# Reshaping a minibinder against a TetR C-terminal domain

How can a small helical protein cover a greasy surface while accommodating the charged and hydrogen-bonding groups scattered across it? That was the problem posed by this site on a Lachnospiraceae transcriptional regulator containing a Firmicutes-type TetR C-terminal domain.

Target sequence: MATGLLSGFDRAEDKCFDNIDTGNTDEIWNISSDAIREFIHYIYMHFDIFKLIICCSDGTEYNNYIDRIVERELNSMYRMYEALDEKGISYNRVAKNELHMIIHAYYACIFETVLHDFSKETALDSVQSLSSFFTAGWRKLLQI

Starting binder, 73 residues: SSIARALVQARIADFVVVLLGVIYKDRLKKAKSEEEAEEIVEDQAEKEDEVERLLEEGDIEGLLRLAEEYASQ

In silico complex, binder last:
């Protein structure tokens, strides 16, 4: 059985994927968008410590952080694939190396808000635009 | 939604683990003996267990409180 890192996150994802059907894939993107907005809220409540890791180390810790996020998101994508397969929902399977590149790019863009000291309001506006951009890309690539 | 919050919890927990790594890497560099280094490793494991418990409880604010506490060292 998985470690504590699979606890609440995996259970929440399982609920999301259990409810997916041909006409209900929009919920995945709405949940992702809501999550990023809430994440920005916590970043800006604790801005100095996030900036310490993202900006002010020698880059190793930033890379460690983004790599951990990317690995978690990759595992989530494969769990989504399993759910789509079980339900017989048609989709286009994106290669692992392409998933990695796109997820990494997404979070690197999110963290630009910290690197460049955006105001919270500018950060929220920016991530809304980024989320719309990446959602359209994911819909095209995954065909869902 | 509760699913969106769980996603955020995971991202925050990952952040705290990375921050712990920074702090304990520095402490290990300053260790004066193998015995002291072993104590530092054991302490890090205890802190990671606490992070895991807070993640399982869904306590984002607790995770961030620990991060602030660790960063002040």
């Amino acid at each position: 059985m998985a470690t504590g890192l699979l606890s609440g996150f995996d259970r929440a994802e399982d609920k999301c994927f259990d409810n997916i059907d041909t006409g209900n894939t929009d919920e995945i993107w709405n949940i992702s968008s809501d999550a990023i907005r809430e994440f920005i809220h916590y970043i800006y409540m604790h801005f100095d410590i996030f900036k310490l890791i993202i900006c002010c180390s020698d880059g190793t810790e930033y890379n460690n952080y983004i790599d951990r996020i990317v690995e978690r998101e990759l595992n989530s994508m494969y769990r989504m694939y399993e759910a789509l397969d079980e339900k017989g929902i048609s989709y286009n399977r994106v290669a692992k190396n392409e998933l990695h590149m796109i997820i990494h790019a997404y979070y690197a863009c999110i963290f630009e808000t910290v690197l460049h000291d955006f105001s919270k309001e500018t950060a929220l506006d920016s991530v809304q635009s980024l989320s719309s951009f990446f959602t359209a890309g994911w819909r095209k690539l995954l065909q869902i | 939604s509760s699913i969106a919050r769980a996603l955020v919890q995971a991202r925050i927990a990952d952040f705290v683990v990375v921050l712990l790594g920074v702090i304990y890497k520095d402490r290990l560099k300053k260790a004066k003996s193998e015995e002291e280094a072993e104590e530092i490793v054991e302490d890090q494991a205890e802190k990671e267990d606490e992070v895991e418990r807070l993640l399982e409880e869904g306590d984002i604010e607790g995770l961030l409180r620990l991060a602030e506490e660790y960063a002040s060292q």

The binder's first helix lay along the site, with the second and third helices touching its edges. Each round applied several swaps to the template, the best design so far, so explanations involving any single swap are inferences. Every structure and binding outcome here was computed rather than measured.

## Round 1

The binder swaps evaluated were Ala4 to Val, Arg11 to Tyr, Phe15 to Ala and Val18 to Ala, and the result was predicted to bind more tightly than the start.

All sat on helix 1. Tyr11 gave up arginine's salt bridge to target Glu73 but kept the hydrogen bond to Tyr107 and added contacts with Ala35, Ile36 and Ile69, suggesting that a ring suited this largely nonpolar pocket. Val4 reached target Ile31, while both new alanines shed contacts. This design became the template.

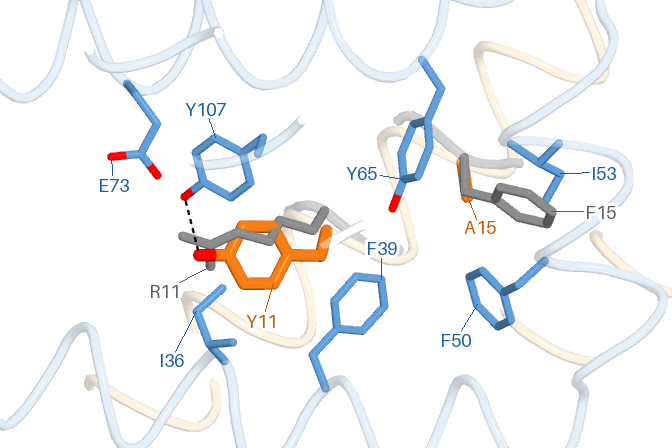
Arg11 to Tyr and Phe15 to Ala, with old side chains in gray, new ones in orange, and target residues including Phe39, Tyr65 and Tyr107 in blue. Only one of the repeated predictions is pictured each time, with dashes for its possible hydrogen bonds; the text counts only contacts that most of the models share.

## Round 2

Here the binder swaps Ala15 to Met, Ala18 to Tyr and Glu48 to Ile lowered predicted binding.

Met15 reached target Phe50, Tyr18 hydrogen-bonded to target Ser57, and Ile48 found no lasting partner. However, binder Tyr11, Ile12 and Leu64 all lost contacts, so the added bulk may have disturbed the helix's seating. The template stayed.

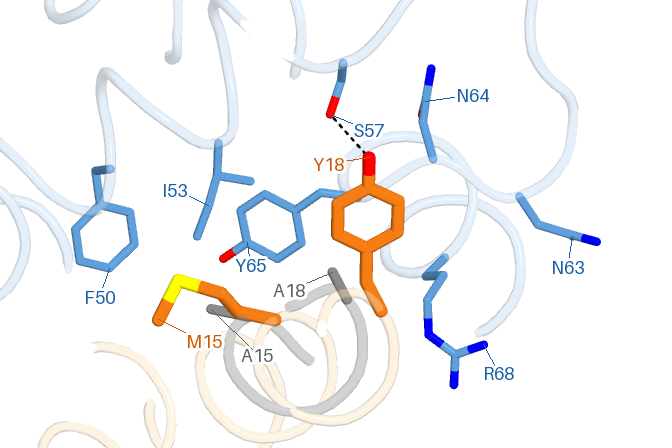
Ala18 to Tyr and Ala15 to Met near target Phe50, Ile53, Ser57 and Tyr65.

## Round 3

With binder Ile3 to Met, Val22 to Ile and Glu56 to Asp, predicted binding moved upward.

Where Ile3 had touched only target Ile31, the longer, flexible methionine also lay against Phe9, Ala12, Glu13 and Cys16, plausibly securing the start of helix 1. Ile22 shifted from target Ser57 to Cys56, and Asp56 grazed target Ser7. All three swaps were carried forward.

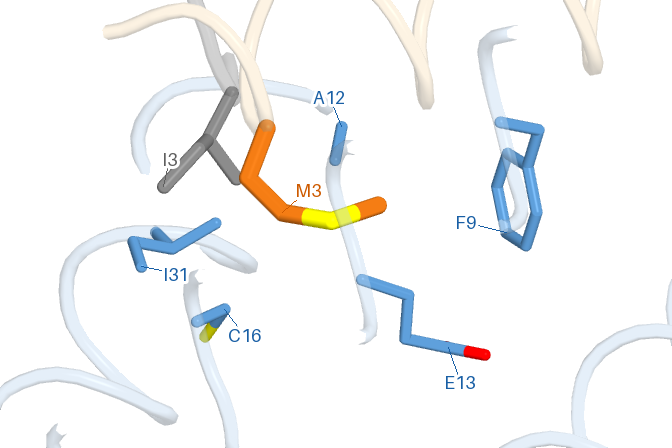
Ile3 to Met among target Phe9, Ala12, Glu13, Cys16 and Ile31.

## Round 4

Binding was examined for the variant carrying Ala6 to Met, Leu64 to Ile and Glu68 to Asp, and the prediction was a loss relative to the template.

Met6 gained target Ala12, but on helix 3 Ile64 lost target Tyr42 and the shorter Asp68 lost the hydrogen bond to target His46. Reduced reach along this edge may have outweighed the gain, and the swaps were dropped.

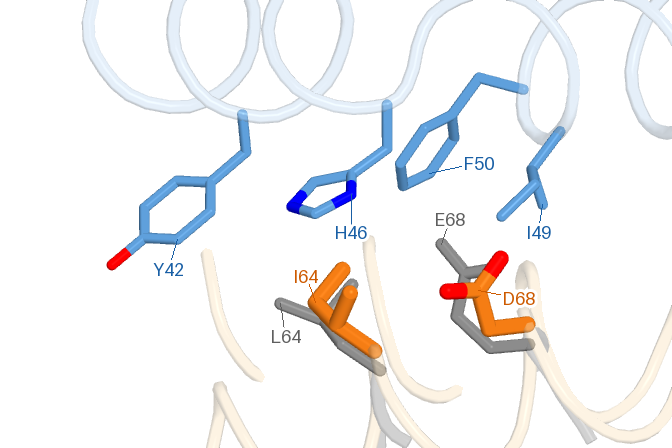
Leu64 to Ile and Glu68 to Asp beside target Tyr42, His46, Ile49 and Phe50.

## Round 5

Under evaluation were Ser1 to Tyr, Leu7 to Ile and Tyr11 to Arg, which gave a looser predicted binder than the template.

Arg11 recovered its salt bridge with target Glu73 but lost Ala35 and Ile36 and sat near target Arg72, a possible source of repulsion. Ile7 no longer touched target Phe9, and Tyr1 made no persistent contact. The template was retained.

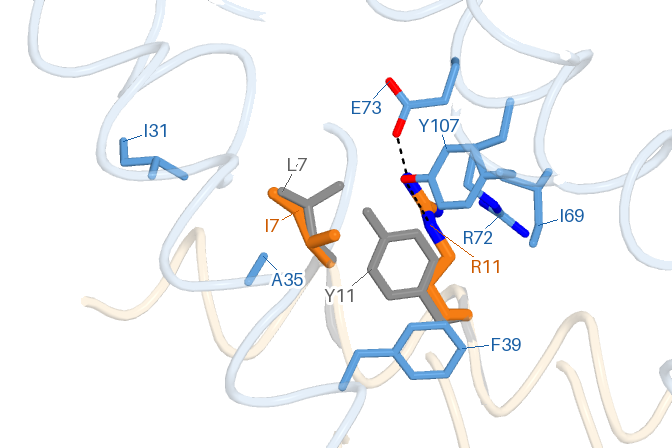
Tyr11 to Arg and Leu7 to Ile near target Ala35, Phe39, Arg72 and Glu73.

## Round 6

Here the binder swaps Ala10 to Ser, Tyr11 to Arg and Ala18 to Val reduced modelled binding.

Arginine again covered less of the pocket than tyrosine, and Ser10 lost contact with target Arg72. Val18 added target Ile53 and Ser57, apparently without making up the difference. None was kept.

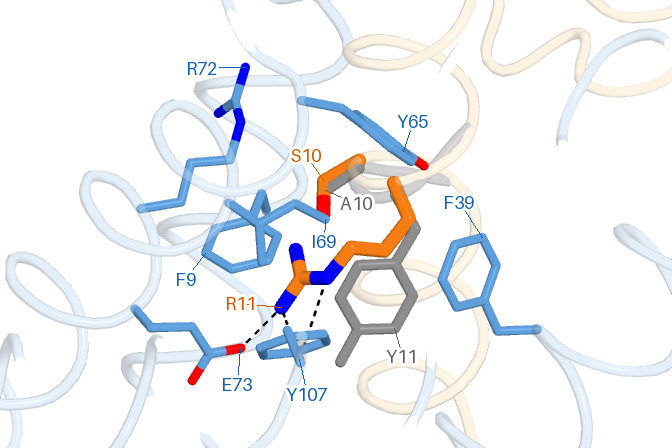
Tyr11 to Arg and Ala10 to Ser near target Phe9, Phe39, Arg72 and Glu73.

## Round 7

For binder Leu7 to Arg, Val17 to Ile and Leu55 to Gly, the direction of predicted binding was upward.

Leu7 had rested against target Phe9 and Ala35. Arg7 traded Phe9 for Ser32, formed a salt bridge with target Glu73 and hydrogen-bonded to target Tyr107. The binder thus paired with that acid while keeping its ring at position 11.

Ile17 stayed against target Arg68. On helix 2, Asp56 gained hydrogen bonds to target Ser7 and the backbone of Gly8, perhaps because the neighboring glycine allowed a closer approach. This became the template.

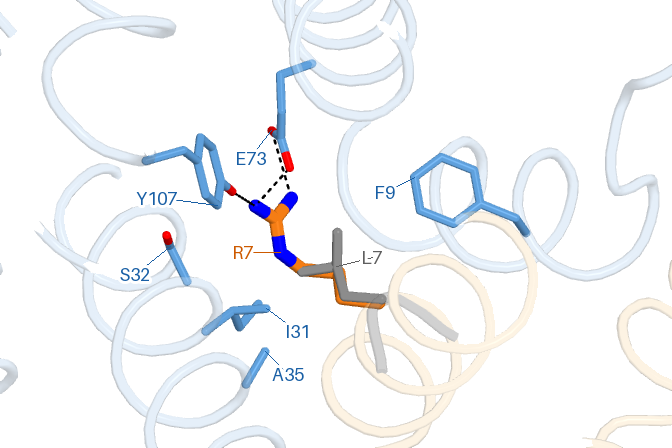
Leu7 to Arg among target Phe9, Ser32, Ala35, Glu73 and Tyr107.

## Round 8

The variant with Met3 to Leu, Val4 to Ala, Arg7 to Lys and Asp56 to Glu was examined, and computed binding showed rough parity with the template.

Leu3 touched the same patch as methionine, and Lys7 preserved the bridge to target Glu73, though not the bond to Tyr107. Those retained interactions may explain why thinner contacts at Ala4 and fewer hydrogen bonds at Glu56 were tolerated. The template did not change.

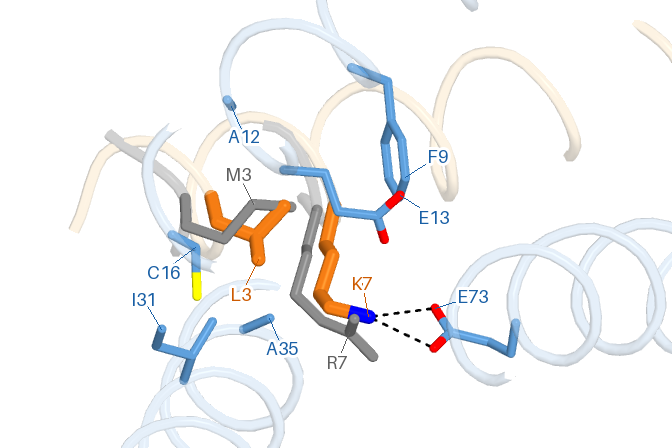
Met3 to Leu and Arg7 to Lys near target Phe9, Cys16, Ile31 and Glu73.

## Round 9

The swaps evaluated were Tyr11 to Arg, Glu52 to Leu and Glu68 to Tyr, and the resulting binder was predicted to hold more loosely.

Arg11 bridged to target Glu73 but lost Ala35, Ile36, Ile69 and Tyr107. Tyr68 preserved glutamate's contacts, and Leu52 merely moved from target Gly4 to Leu5, leaving position 11 the likeliest cause. The template stood.

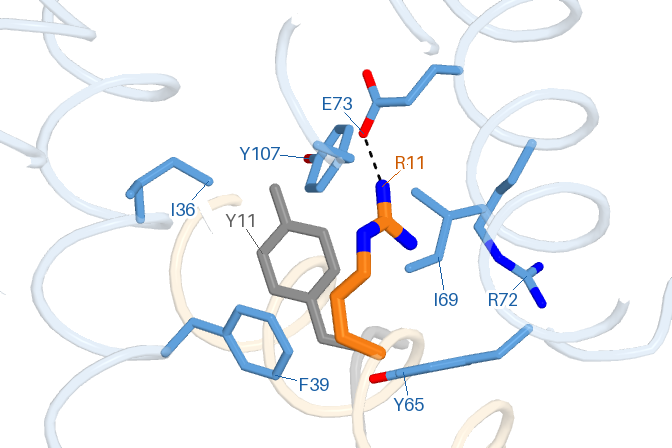
Tyr11 to Arg among target Ile36, Phe39, Ile69, Glu73 and Tyr107.

## Round 10

Here the binder swaps Arg7 to Lys, Ala10 to Gly and Tyr11 to Trp kept predicted binding about steady.

Trp11 filled the same pocket as tyrosine, hydrogen-bonding to target Glu73 instead of Tyr107, and Lys7 paired with target Glu13 and Glu73. These interactions may have offset Gly10 losing target Phe9 and Asp56 losing its bonds to target Ser7. The template remained in place.

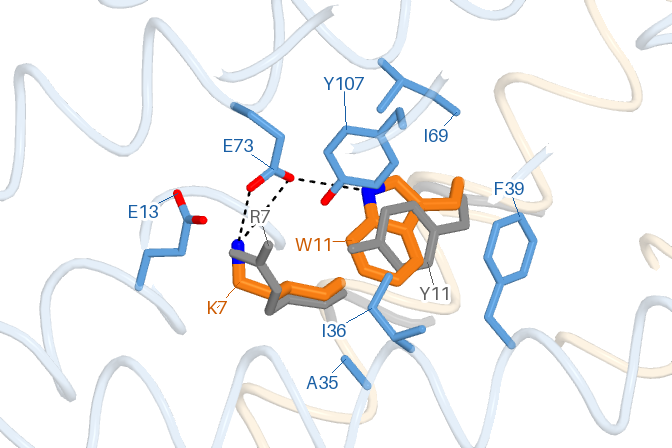
Tyr11 to Trp and Arg7 to Lys near target Glu13, Phe39, Glu73 and Tyr107.

## Round 11

With binder Arg7 to Leu, Ala18 to Lys and Ala67 to Gln, predicted binding went sharply downward.

The complex could not be modelled reliably, so no new contacts could explain the fall. Leucine could not pair with target Glu73, but earlier templates had tolerated it, which suggests that the larger residues near target Tyr65 or Ile49 contributed. The variant was discarded.

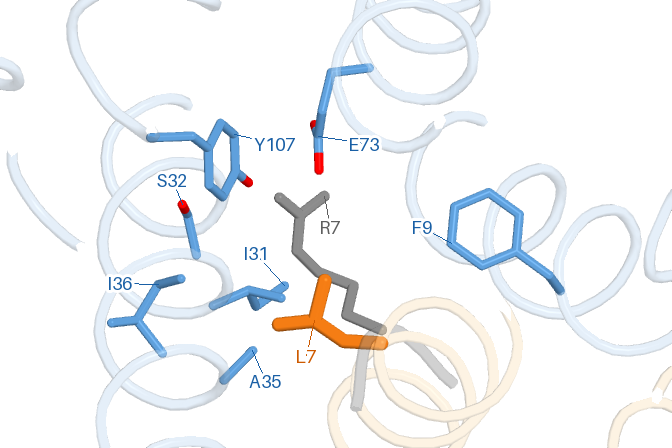
Arg7 to Leu, with the variant overlaid on the template's pose, near target Ser32, Glu73 and Tyr107.

## Round 12

Binding was examined for the variant with Asp56 to Glu, Ile60 to Leu and Glu68 to Asp, and the computed result was a loss.

Glu56 kept hydrogen bonds to target Ser7 but not Gly8, and Leu60 still met target Tyr42. Asp68 held its bond to target His46 but no longer nestled against that residue or Ile49, again hinting that aspartate was too short. The template was kept.

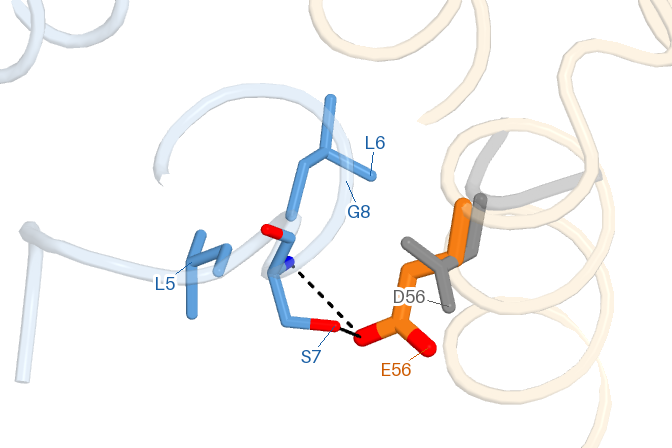
Asp56 to Glu beside target Leu5, Leu6, Ser7 and Gly8.

## Round 13

Under evaluation were Met3 to Phe, Tyr11 to Phe and Ala67 to Ser, which produced a weaker predicted binder.

Phe11 kept the ring contacts but lacked the hydroxyl that had bonded to target Tyr107. The rigid Phe3 lost target Phe9 and Glu13, while Ser67 remained peripheral. Either phenylalanine could have been responsible, and the template stayed.

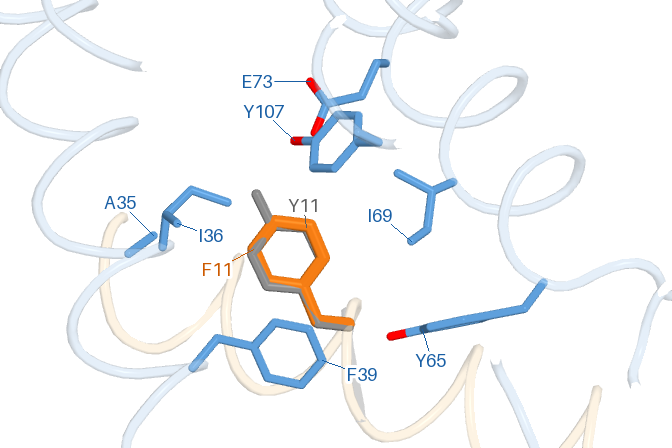
Tyr11 to Phe among target Ile36, Phe39, Ile69 and Tyr107.

## Round 14

Here the binder swaps Arg7 to Phe, Gly21 to Arg, Ile60 to Val and Glu68 to Leu greatly lowered predicted binding.

Phe7 forfeited the polar links to target Glu73 and Tyr107, Leu68 lost target His46, and Arg21 brought positive charge close to target Arg68. Val60 still touched target Tyr42. Several polar penalties probably added up, and nothing was carried forward.

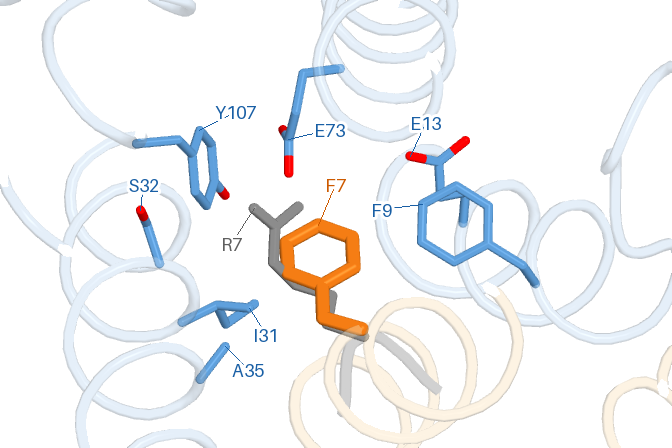
Arg7 to Phe near target Phe9, Ile31, Glu73 and Tyr107.

## Round 15

For binder Arg7 to Lys, Asp14 to Tyr, Lys25 to Glu and Glu52 to Asp, modelled binding moved downward.

Lys7, tolerated before, kept the bridge to target Glu73, and Asp52 shifted from target Gly4 to Ala2. Tyr14 touched more surface but sacrificed salt bridges to target Arg68 and Arg72, while Glu25 lost the bridge to target Glu61. The broken charge pairs seemed the likelier cause. The template was unchanged.

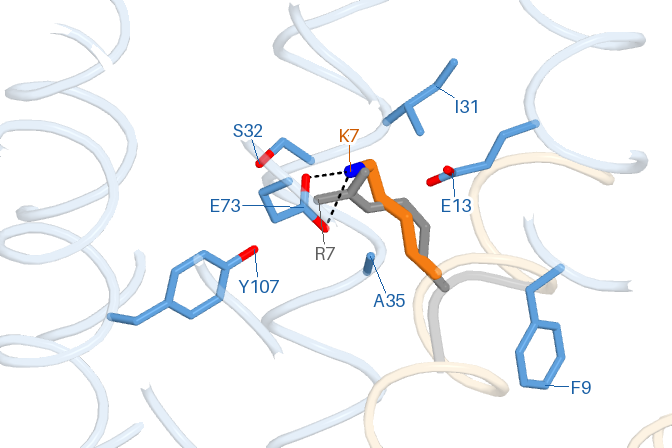
Arg7 to Lys near target Ile31, Ala35, Glu73 and Tyr107.

## Round 16

The variant with Val4 to Tyr, Ile22 to Ala, Asp56 to Ser and Ala67 to Pro was examined, and the prediction was a large loss of binding.

Tyr4 traded target Ile31 for Glu38, Ala22 left target Cys56, and Ser56 lost the hydrogen bonds to target Ser7 and Gly8. Proline may also have distorted helix 3, since neighboring Glu68 let go of target His46. The swaps were dropped.

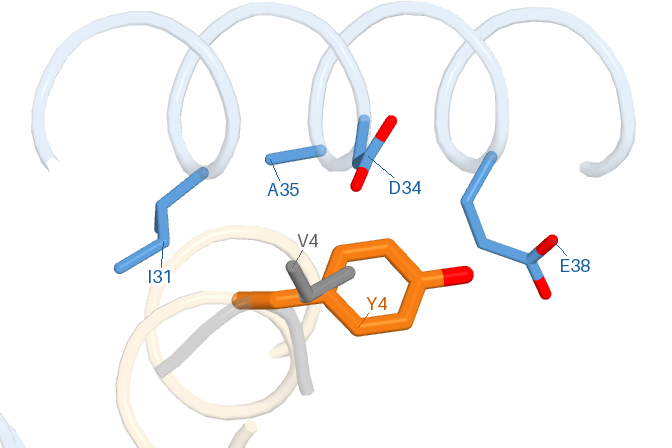
Val4 to Tyr beside target Ile31, Asp34, Ala35 and Glu38.

## Round 17

The swaps evaluated were Ile12 to Ala, Ile17 to Val and Ile22 to Leu, and they gave a looser predicted binder than the template.

Val17 and Leu22 kept their target partners, Arg68 and Cys56. Ile12 had leaned on target Phe39 and Tyr42, whereas alanine only brushed Phe39, probably leaving a gap against those rings. The template was retained.

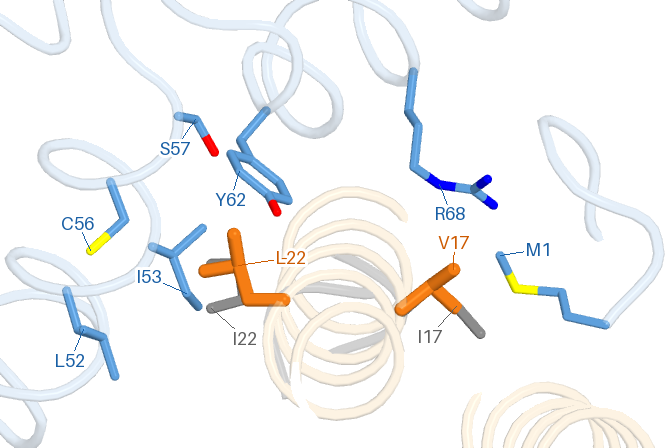
Ile22 to Leu and Ile17 to Val near target Ile53, Cys56 and Arg68.

## The resulting design

The best design was the template from round 7, which combined the swaps of rounds 1, 3 and 7. It was predicted to bind far better than the start, with a confidently modelled interface.

Final sequence: SSMVRARVQAYIADAVIALLGIIYKDRLKKAKSEEEAEEIVEDQAEKEDEVERLGDEGDIEGLLRLAEEYASQ

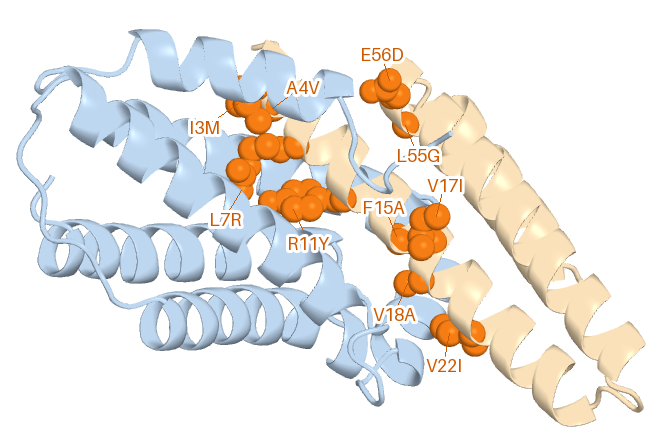
The whole final complex, with the target in pale blue, the binder in pale orange and side chains that differ from the start as orange spheres.

## What this target wants from a binder

The predictions favored an interface carried by helix 1, with binder positions 7 and 11 sharing the central work. Position 11 suited an aromatic hydrogen-bond donor, Tyr or Trp, against target Ile36, Phe39 and Ile69. Position 7 suited Arg or Lys paired with target Glu73.

Around them, the favored designs had Met or Leu at position 3, Ile at 12, small residues at 15 and 18, and Asp14 facing target Arg68 and Arg72. Support came from binder Asp56 beside target Ser7 and Gly8, and from binder Leu64 and Glu68 around target His46.

Although no swap was tested alone, the predictions argued against a nonpolar residue at binder position 7, Arg or Phe at 11, shorter side chains at 12 or 68, proline within helix 3, and positive charge beside the target's arginines. They also discouraged added bulk that gained contacts at the expense of salt bridges or of a neighbor's fit.